Student: The target is large ribosomal subunit protein eL30 from Thermoprotei: MSQGVSVDSIIKNIVRGGKITIGFRVSSKLLKMGKLKAVILAEGSPKNIVSDTLYYARLGGVPVIMFKGSSMDLGGLIGKPFPVTVIGIIDPGNVSMDTIKEVAIK

The starting antibody Fv, numbered sequentially along each chain, is: VH: QVELVQSGAEVKKPGESLKISCKGSGYDFTLSLLGWVRQAPGKGLEWMGEILAEPSDIEYSPSFQGQVTISADKSISTAYLQWSSLKASDTAMYYCARDSDSVEALHYWGQGTLVTVSS VL: DIALTQPASVSGSPGQSITISCTGTSSYVGGGTFLSWYQQHPGKAPKLMIYEASKRPSGVSNRFSGSKSGNTASLTISGLQAEDEADYYCSSVSDNGTYTVFGGGTKLTVL

A model of the two together, with the target as the first chain:
Amino acid sequence: MSQGVSVDSIIKNIVRGGKITIGFRVSSKLLKMGKLKAVILAEGSPKNIVSDTLYYARLGGVPVIMFKGSSMDLGGLIGKPFPVTVIGIIDPGNVSMDTIKEVAIK
Amino acid sequence: QVELVQSGAEVKKPGESLKISCKGSGYDFTLSLLGWVRQAPGKGLEWMGEILAEPSDIEYSPSFQGQVTISADKSISTAYLQWSSLKASDTAMYYCARDSDSVEALHYWGQGTLVTVSS
Amino acid sequence: DIALTQPASVSGSPGQSITISCTGTSSYVGGGTFLSWYQQHPGKAPKLMIYEASKRPSGVSNRFSGSKSGNTASLTISGLQAEDEADYYCSSVSDNGTYTVFGGGTKLTVL
């Protein structure tokens, strides 16, 4: 089907229309509890945040959308004037899980 | 305009029960971590534990596990700290405090609740 | 073994710079992300001064700076003023993000 959907556009649509958490501490607690449908992770985040998020997501079979940029860039993408390392996705809204799985890292 | 307002000071006797409260406003109470911090007179700060109200997830400091109960009522944006049987050593100031989306540290603090337990 | 060690007290004269240390393990300080500093005046709730080792929240004077090197974090206060006289606590989160701990606190006296 269409091949023009960007990771950035998908992230913006999820944040706009879905239910999400912002920040590593809240998101990692929900991730460990199996309460997240997916997680968004800024690649340029501190190494322990990246490694812990990937670890718990893999344990839970939770898709990871890797944002290629700094945490400040991810904050900017979603309209926040501060760095964002991790976004927990409780409800992706109008974005399908098939779309999320297509752009998630392997 | 995040605000944490705690219940008033308490004077109790050993063996009595107590439940103190912390009401939050100006943020989504259910999607934020709220912690409790103790400070005995003349002593330092001690983290007691924290709660995420929805879904309910409570983490206790090992030093306070089994000593207190942390809970919340999400319908009124209120967290609680509760003792079933107070001891004189529970005399302390108790603060609630929380992170913000921009700051993953105890960014906002309540005014404190002084609990005095004496015979 | 205590997780975060601070000196019990430090002192300085107005206009000087002083540094308060916070020493711990690599899991709490060296490799940890969530190291913070709090200021507390008598009878008041603590105030967050530094988070993530070196970042200042809005409304905190740039006279306050944080750094870390190895397993020691430092809070530096430049241009010391009388109102800086307070207790200072470092704080961190355990390596899996589960527990918050505080250092024992440092009393700063402004001479």
């Amino acid at each position: 089907m269409s091949q023009g959907v960007s990771v950035d556009s998908i992230i913006k649509n999820i944040v706009r229309g879905g239910k999400i958490t912002i920040g590593f501490r809240v998101s990692s607690k929900l991730l460990k509890m199996g309460k997240l449908k997916a997680v968004i992770l800024a690649e340029g985040s501190p190494k322990n945040i990246v490694s812990d998020t990937l670890y718990y997501a893999r344990l839970g079979g939770v898709p990871v959308i890797m944002f290629k940029g700094s945490s400040m860039d991810l904050g900017g993408l979603i309209g926040k004037p501060f760095p964002v390392t991790v976004i927990g996705i409780i409800d992706p809204g109008n974005v399908s899980m098939d779309t999320i799985k297509e752009v998630a890292i392997k | 305009q995040v605000e944490l307002v705690q219940s008033g000071a308490e004077v109790k006797k050993p063996g009595e029960s107590l439940k103190i409260s912390c009401k939050g406003s100006g943020y989504d109470f259910t999607l934020s971590l709220l912690g409790w911090v103790r400070q005995a007179p003349g002593k330092g700060l001690e983290w007691m534990g924290e709660i995420l109200a929805e879904p309910s997830d409570i983490e206790y400091s090992p030093s306070f596990q089994g000593q207190v109960t942390i809970s919340a009522d999400k319908s009124i944006s209120t967290a609680y700290l509760q003792w079933s049987s107070l001891k004189a050593s529970d005399t302390a100031m108790y603060y609630c405090a929380r992170d913000s989306d921009s700051v993953e540290a105890l960014h906002y603090w309540g005014q404190g609740t002084l609990v005095t337990v004496s015979s | 073994d205590i997780a975060l060690t601070q000196p019990a007290s430090v002192s300085g004269s107005p206009g000087q710079s002083i540094t308060i240390s916070c020493t711990g393990t690599s899991s709490y300080v060296g490799g940890g992300t969530f190291l913070s500093w709090y200021q507390q005046h008598p009878g008041k709730a603590p105030k967050l001064m530094i988070y993530e080792a070196s970042k200042r929240p809005s409304g905190v004077s740039n006279r306050f700076s944080g750094s870390k090197s190895g397993n020691t974090a430092s809070l530096t206060i430049s241009g010391l003023q009388a109102e800086d006289e307070a207790d200072y606590y470092c704080s961190s989160v355990s390596d899996n993000g589960t527990y918050t701990v505080f250092g024992g606190g440092t009393k700063l006296t402004v001479l």

Tutor: Every structure and effect we discuss is a prediction, and none rests on a binding measurement.

Student: The first mutant is heavy Asp101Gly, in CDR-H3, where the aspartate rests against target Phe82. What does removing the side chain do?

Tutor: Predicted binding is about the same. The glycine only grazes target Ile22 and Gly23, while the backbone of light Gly97 gains a hydrogen bond to target Arg25. The Phe82 contact may be worth little, or its loss may be offset. The starting design remains the reference, our best so far.

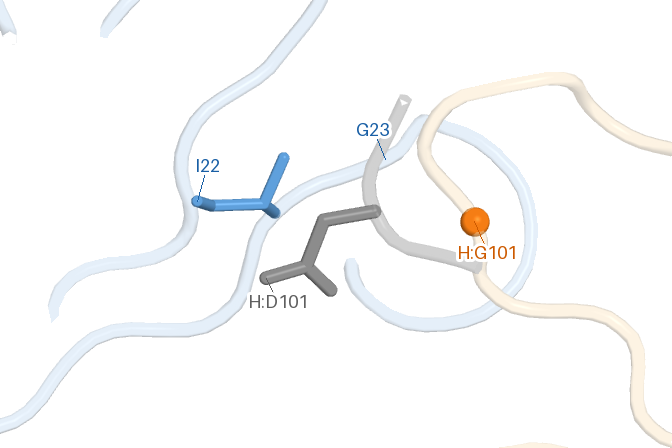
Heavy Asp101Gly near target Ile22 and Gly23, with the old binder laid onto the new pose, the old side chain gray, the new residue orange and the target blue. The close-ups each come from a single predicted structure, whose polar contacts are dashed; the text goes by what most predictions agree on, which may be fewer bonds.

Student: Heavy Leu33, in CDR-H1, lies against target Arg25, Val26 and Lys29. How does Leu33Ile fare?

Tutor: It is a predicted gain and becomes the reference. Isoleucine meets the same residues, and heavy Leu52 now also reaches target Lys29. Since leucine and isoleucine are equal in size, the benefit probably comes from shape: branching nearer the backbone may fit this surface more closely.

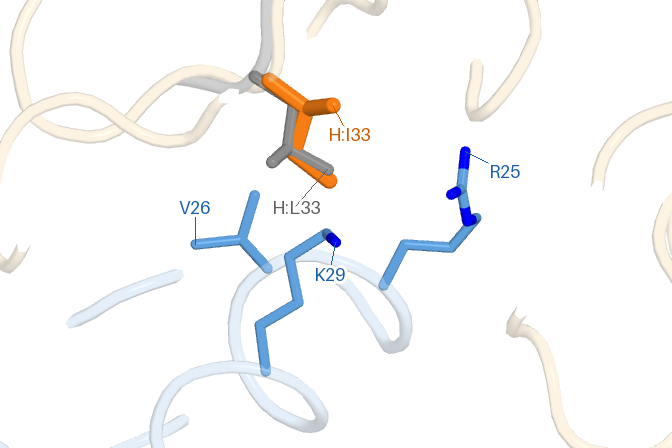
Heavy Leu33Ile with target Arg25, Val26 and Lys29.

Student: Heavy Glu54, in CDR-H2, has no lasting contact with the target. What about Glu54Tyr?

Tutor: By the model, this mutant is more likely to bind. The tyrosine settles against target Leu30, and heavy Leu31 picks up target Ile90. An aromatic ring can cover an exposed leucine as a carboxylate cannot, which plausibly extends the hydrophobic interface. The reference now carries heavy Ile33 and Tyr54.

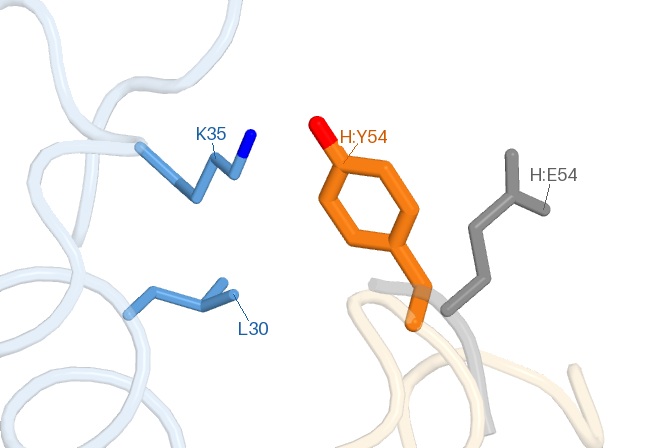
Heavy Glu54Tyr with target Leu30 and Lys35.

Student: Heavy Glu104, in CDR-H3, lies along target Gly23, Phe24 and Arg25, and hydrogen bonds to the backbone of the latter two. What happens with Glu104Asp?

Tutor: Predicted binding is weaker, so glutamate stays. Aspartate preserves the hydrogen bonds but packs only against Arg25, and light Phe34 trades its contact with target Arg25 for one with Ile49. An acid suits the exposed backbone amides at the start of a helix, but a shorter one probably reaches them at the expense of the surrounding fit.

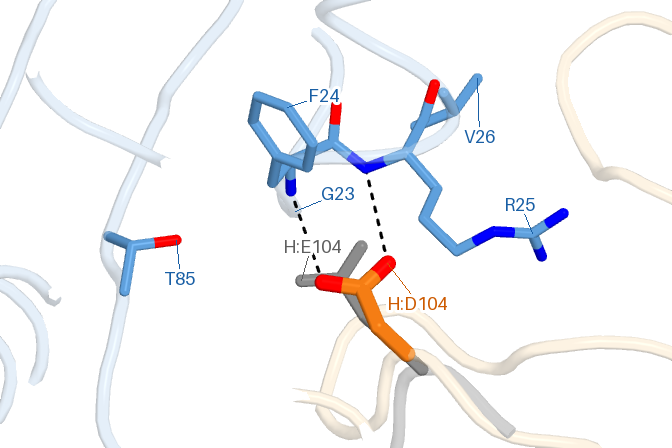
Heavy Glu104Asp with target Gly23, Phe24, Arg25, Val26 and Thr85.

Student: Back at heavy Ile33, which touches target Arg25, Val26 and Lys29, what does Ile33Tyr do?

Tutor: It brings a large predicted loss, and isoleucine is kept. The model cannot place this mutant reliably, so there are no new contacts to interpret. My inference is that a space suited to leucine or isoleucine cannot hold a bulky, rigid ring.

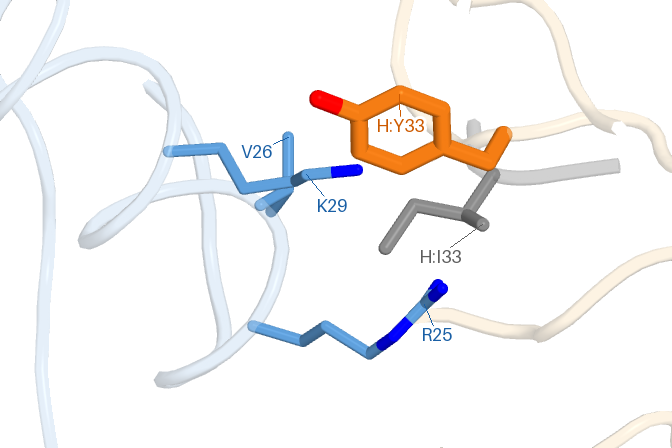
Heavy Ile33Tyr with target Arg25, Val26 and Lys29.

Student: Light Thr100, in CDR-L3, just brushes target Arg25. How does Thr100Tyr compare?

Tutor: The predicted effect is negative, and the reference stands. Tyrosine likewise hardly meets Arg25, but contacts shift elsewhere. Heavy Glu59 and Asp99 gain salt bridges to target Lys29 and Arg25, respectively. Meanwhile heavy Glu104 loses target Gly23, light Thr33 its hydrogen bond to Asn48, and light Phe34 its packing with Arg25. The ring may disturb its neighbours while adding little itself.

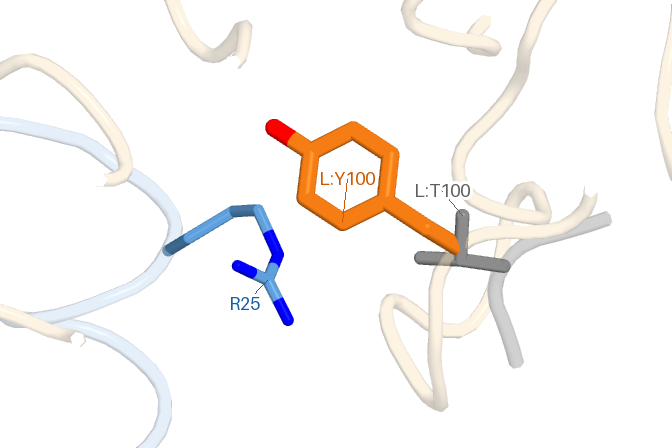
Light Thr100Tyr with target Arg25.

Student: And heavy Glu104Gly, at the glutamate that holds the backbone of target Phe24 and Arg25?

Tutor: Predicted binding is far weaker, so the substitution is dropped. Glycine keeps no persistent hold on the target. Other heavy residues find partners, with Asp99 bridging to target Arg25, and Asp101 and Ser102 hydrogen bonding to the backbone of target Gly23 and Pro83, but these apparently cannot compensate. Alongside the aspartate result, this suggests that both the carboxylate and its reach matter.

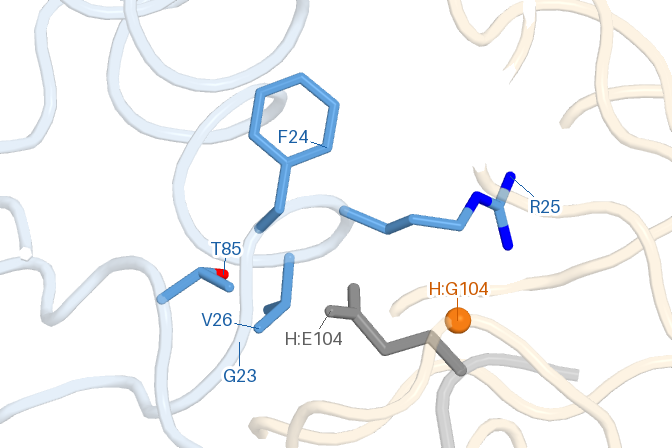
Heavy Glu104Gly with target Gly23, Phe24, Arg25, Val26 and Thr85.

Student: Light Gly97, in CDR-L3, makes only glancing contact with target Arg25. What comes of Gly97Arg?

Tutor: The predicted effect is neutral, leaving the reference as it is. Arginine finds no stable partner on the target, although light Asp95 gains packing and a hydrogen bond with target Asn48. The long, charged side chain probably stays in solvent.

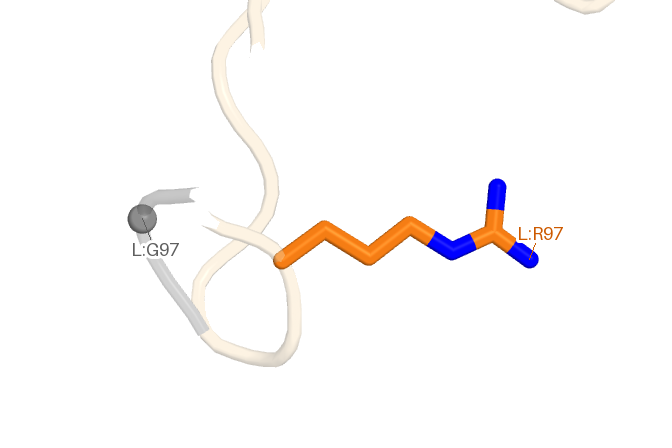
Light Gly97Arg, with the old binder laid onto the new pose and no target residue near enough to draw.

Student: Heavy Ser102, in CDR-H3, sits against target Phe82. What does Ser102Glu give?

Tutor: Predicted binding is stronger, and heavy Glu102 joins Ile33 and Tyr54 in the reference. Its partner is still Phe82, so the contacts do not explain the gain. The longer side chain might cover more of the ring, or its charge might suit a target surface rich in lysine and arginine.

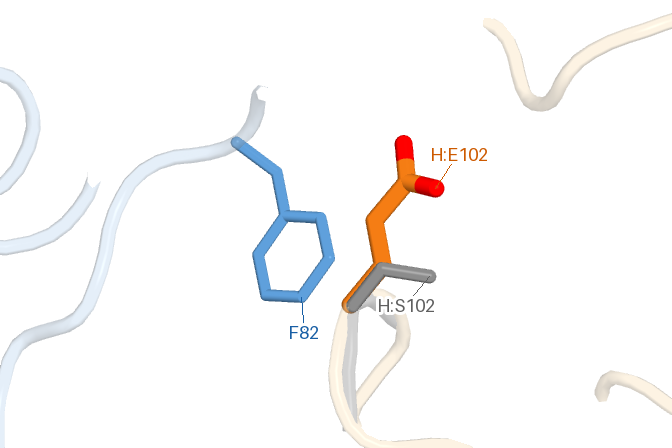
Heavy Ser102Glu with target Phe82.

Student: Heavy Asp57, in CDR-H2, forms a salt bridge with target Lys29. How about Asp57Tyr?

Tutor: That mutant is less likely to bind, by the model, so aspartate remains. Tyrosine lies against target Lys29 and Met33, while heavy Asp99 gains a salt bridge to target Arg25 and light Thr33 touches Ile49. These additions seem not to repay the lost charge pair with Lys29.

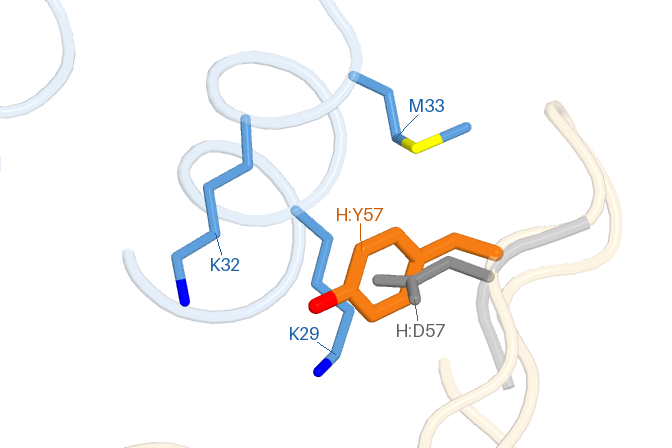
Heavy Asp57Tyr with target Lys29, Lys32 and Met33.

Student: Heavy Glu102 leans on target Phe82. What is the effect of Glu102Val?

Tutor: A large predicted loss, and the reference keeps glutamate. Valine still touches Phe82, but heavy Asp101 loses target Ile22, while heavy Asp99 gains a salt bridge to Arg25. Those shifts hardly account for so large a drop. Perhaps a nonpolar residue branched near the backbone distorts the loop, besides removing a useful charge.

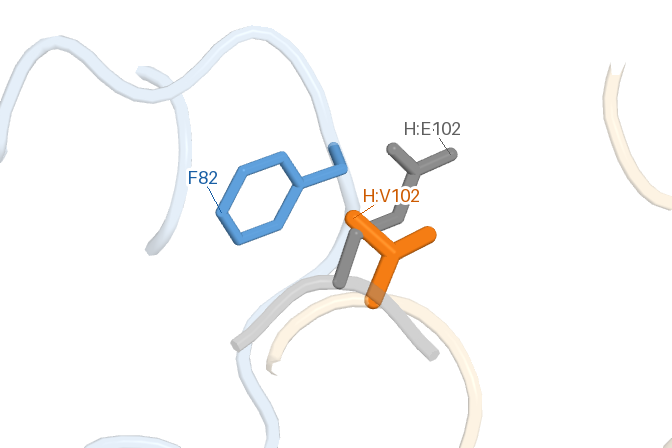
Heavy Glu102Val with target Phe82.

Student: Light Thr33, in CDR-L1, hydrogen bonds to target Asn48. Where does Thr33Glu land?

Tutor: Its predicted effect is negative, and it is not carried forward. Glutamate retains a hydrogen bond to Asn48 and packs against target Pro46, Asn48 and Ile49. Light Ser27 and Tyr28 also engage Asn48, and Tyr28 hydrogen bonds to target Asp52. The wider contact may come at the price of partly burying a charge with no positive partner.

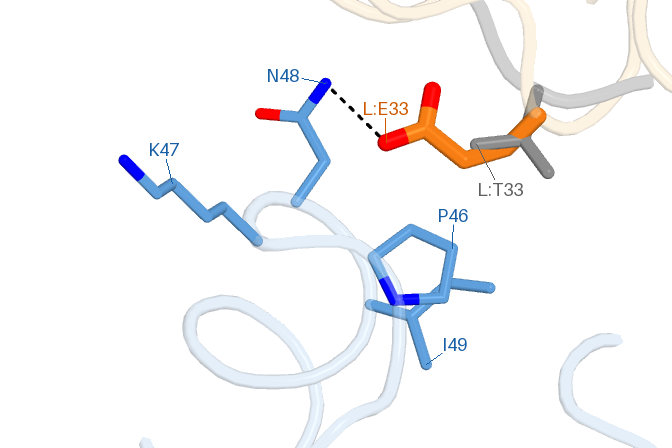
Light Thr33Glu with target Pro46, Lys47, Asn48 and Ile49.

Student: What if that threonine, with its bond to target Asn48, takes the substitution light Thr33Asn?

Tutor: Predicted binding is essentially unchanged, so the reference retains threonine. Asparagine keeps the hydrogen bond and adds contact with target Pro46. A small, neutral, polar side chain appears to be enough here.

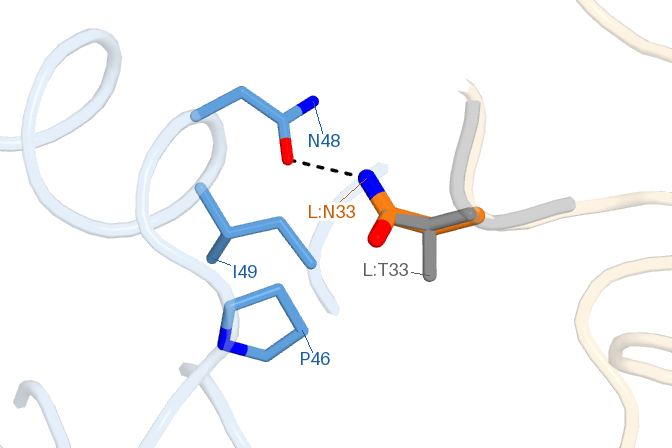
Light Thr33Asn with target Pro46, Asn48 and Ile49.

Student: Heavy Glu102Arg reverses the charge of the residue resting on target Phe82. How does it do?

Tutor: By the model it is less likely to bind, and glutamate stays. Arginine also rests on Phe82, so the contacts offer no explanation. Glutamate's lead over serine, valine and arginine suggests that negative charge helps. Arginine may suffer less than valine because it is still long, flexible and polar.

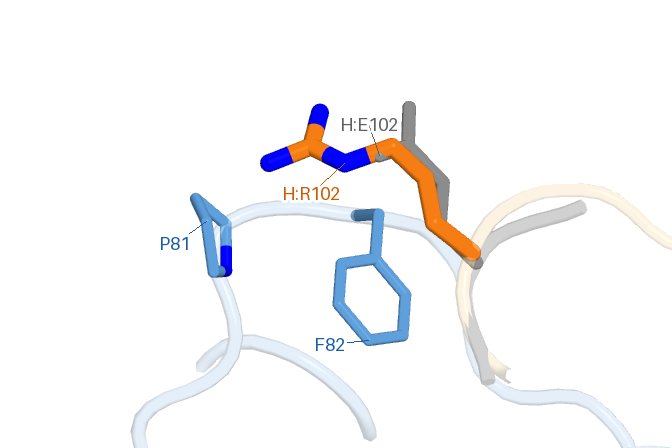
Heavy Glu102Arg with target Pro81 and Phe82.

Student: What about heavy Asp57Gly, at the aspartate paired with target Lys29?

Tutor: The predicted effect is strongly negative, and the reference holds. Glycine only skims target Lys29 and Met33. Heavy Glu50 gains packing against Lys29, but heavy Leu31 loses target Thr21 and Ile90, and heavy Tyr54 loses Leu30. Both replacements at heavy 57 give up the salt bridge. Glycine probably costs more because it supplies almost no packing in return and may loosen the loop.

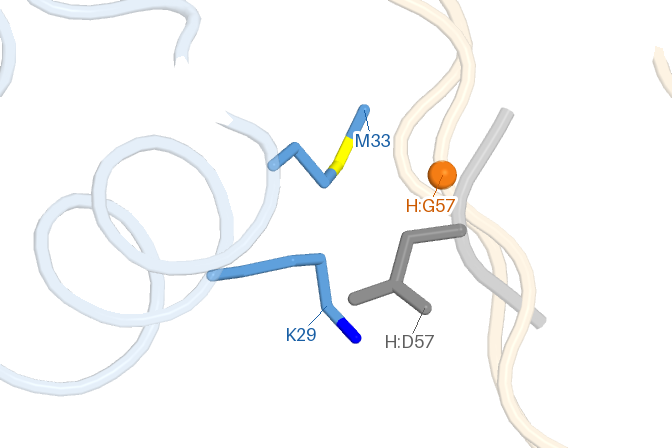
Heavy Asp57Gly with target Lys29 and Met33.

Student: Which design ranks highest overall?

Tutor: The one combining heavy Leu33Ile, Glu54Tyr and Ser102Glu with the unchanged light chain. Its predicted binding is far stronger than that of the start, and its interface is modelled with confidence. Its sequence is: VH: QVELVQSGAEVKKPGESLKISCKGSGYDFTLSILGWVRQAPGKGLEWMGEILAYPSDIEYSPSFQGQVTISADKSISTAYLQWSSLKASDTAMYYCARDSDEVEALHYWGQGTLVTVSS VL: DIALTQPASVSGSPGQSITISCTGTSSYVGGGTFLSWYQQHPGKAPKLMIYEASKRPSGVSNRFSGSKSGNTASLTISGLQAEDEADYYCSSVSDNGTYTVFGGGTKLTVL

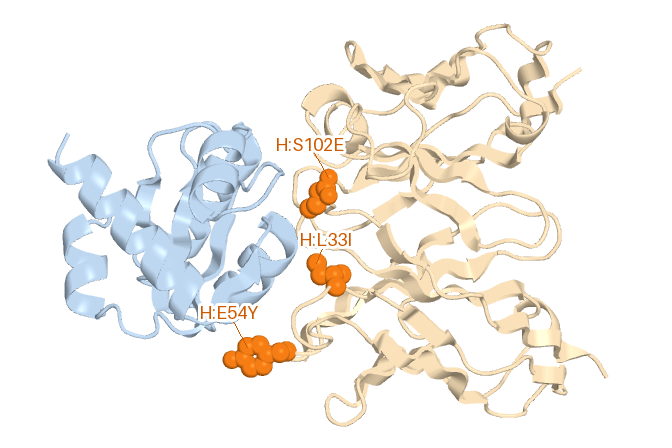
The whole final complex, with the target pale blue, the binder pale orange and the side chains that differ from the start as orange spheres.

Student: So what does this target want from a binder?

Tutor: The predictions favor acids and well-fitted hydrophobic side chains around the target helix that begins at Phe24. They favor glutamate at heavy 104 to reach the backbone of target Phe24 and Arg25, and aspartate at heavy 57 to pair with Lys29. Among the residues compared, isoleucine does best at heavy 33 against target Arg25, Val26 and Lys29, tyrosine at heavy 54 over Leu30 and Lys35, and glutamate at heavy 102 beside Phe82. At light 33, threonine or asparagine can hydrogen bond to target Asn48.

Heavy Glu50 also bridges to target Arg25 and Lys29, while heavy Leu31, Leu52 and Pro55 and light Phe34 and Val93 supply packing, though no mutant tests their worth. Heavy 101 and light 97 appear more tolerant.

The predictions disfavor shortening heavy Glu104, giving up the acid at heavy 57 or 102, placing tyrosine at heavy 33 or light 100, and putting glutamate at light 33. They reward a suitable shape and charge at each position more reliably than a longer list of contacts.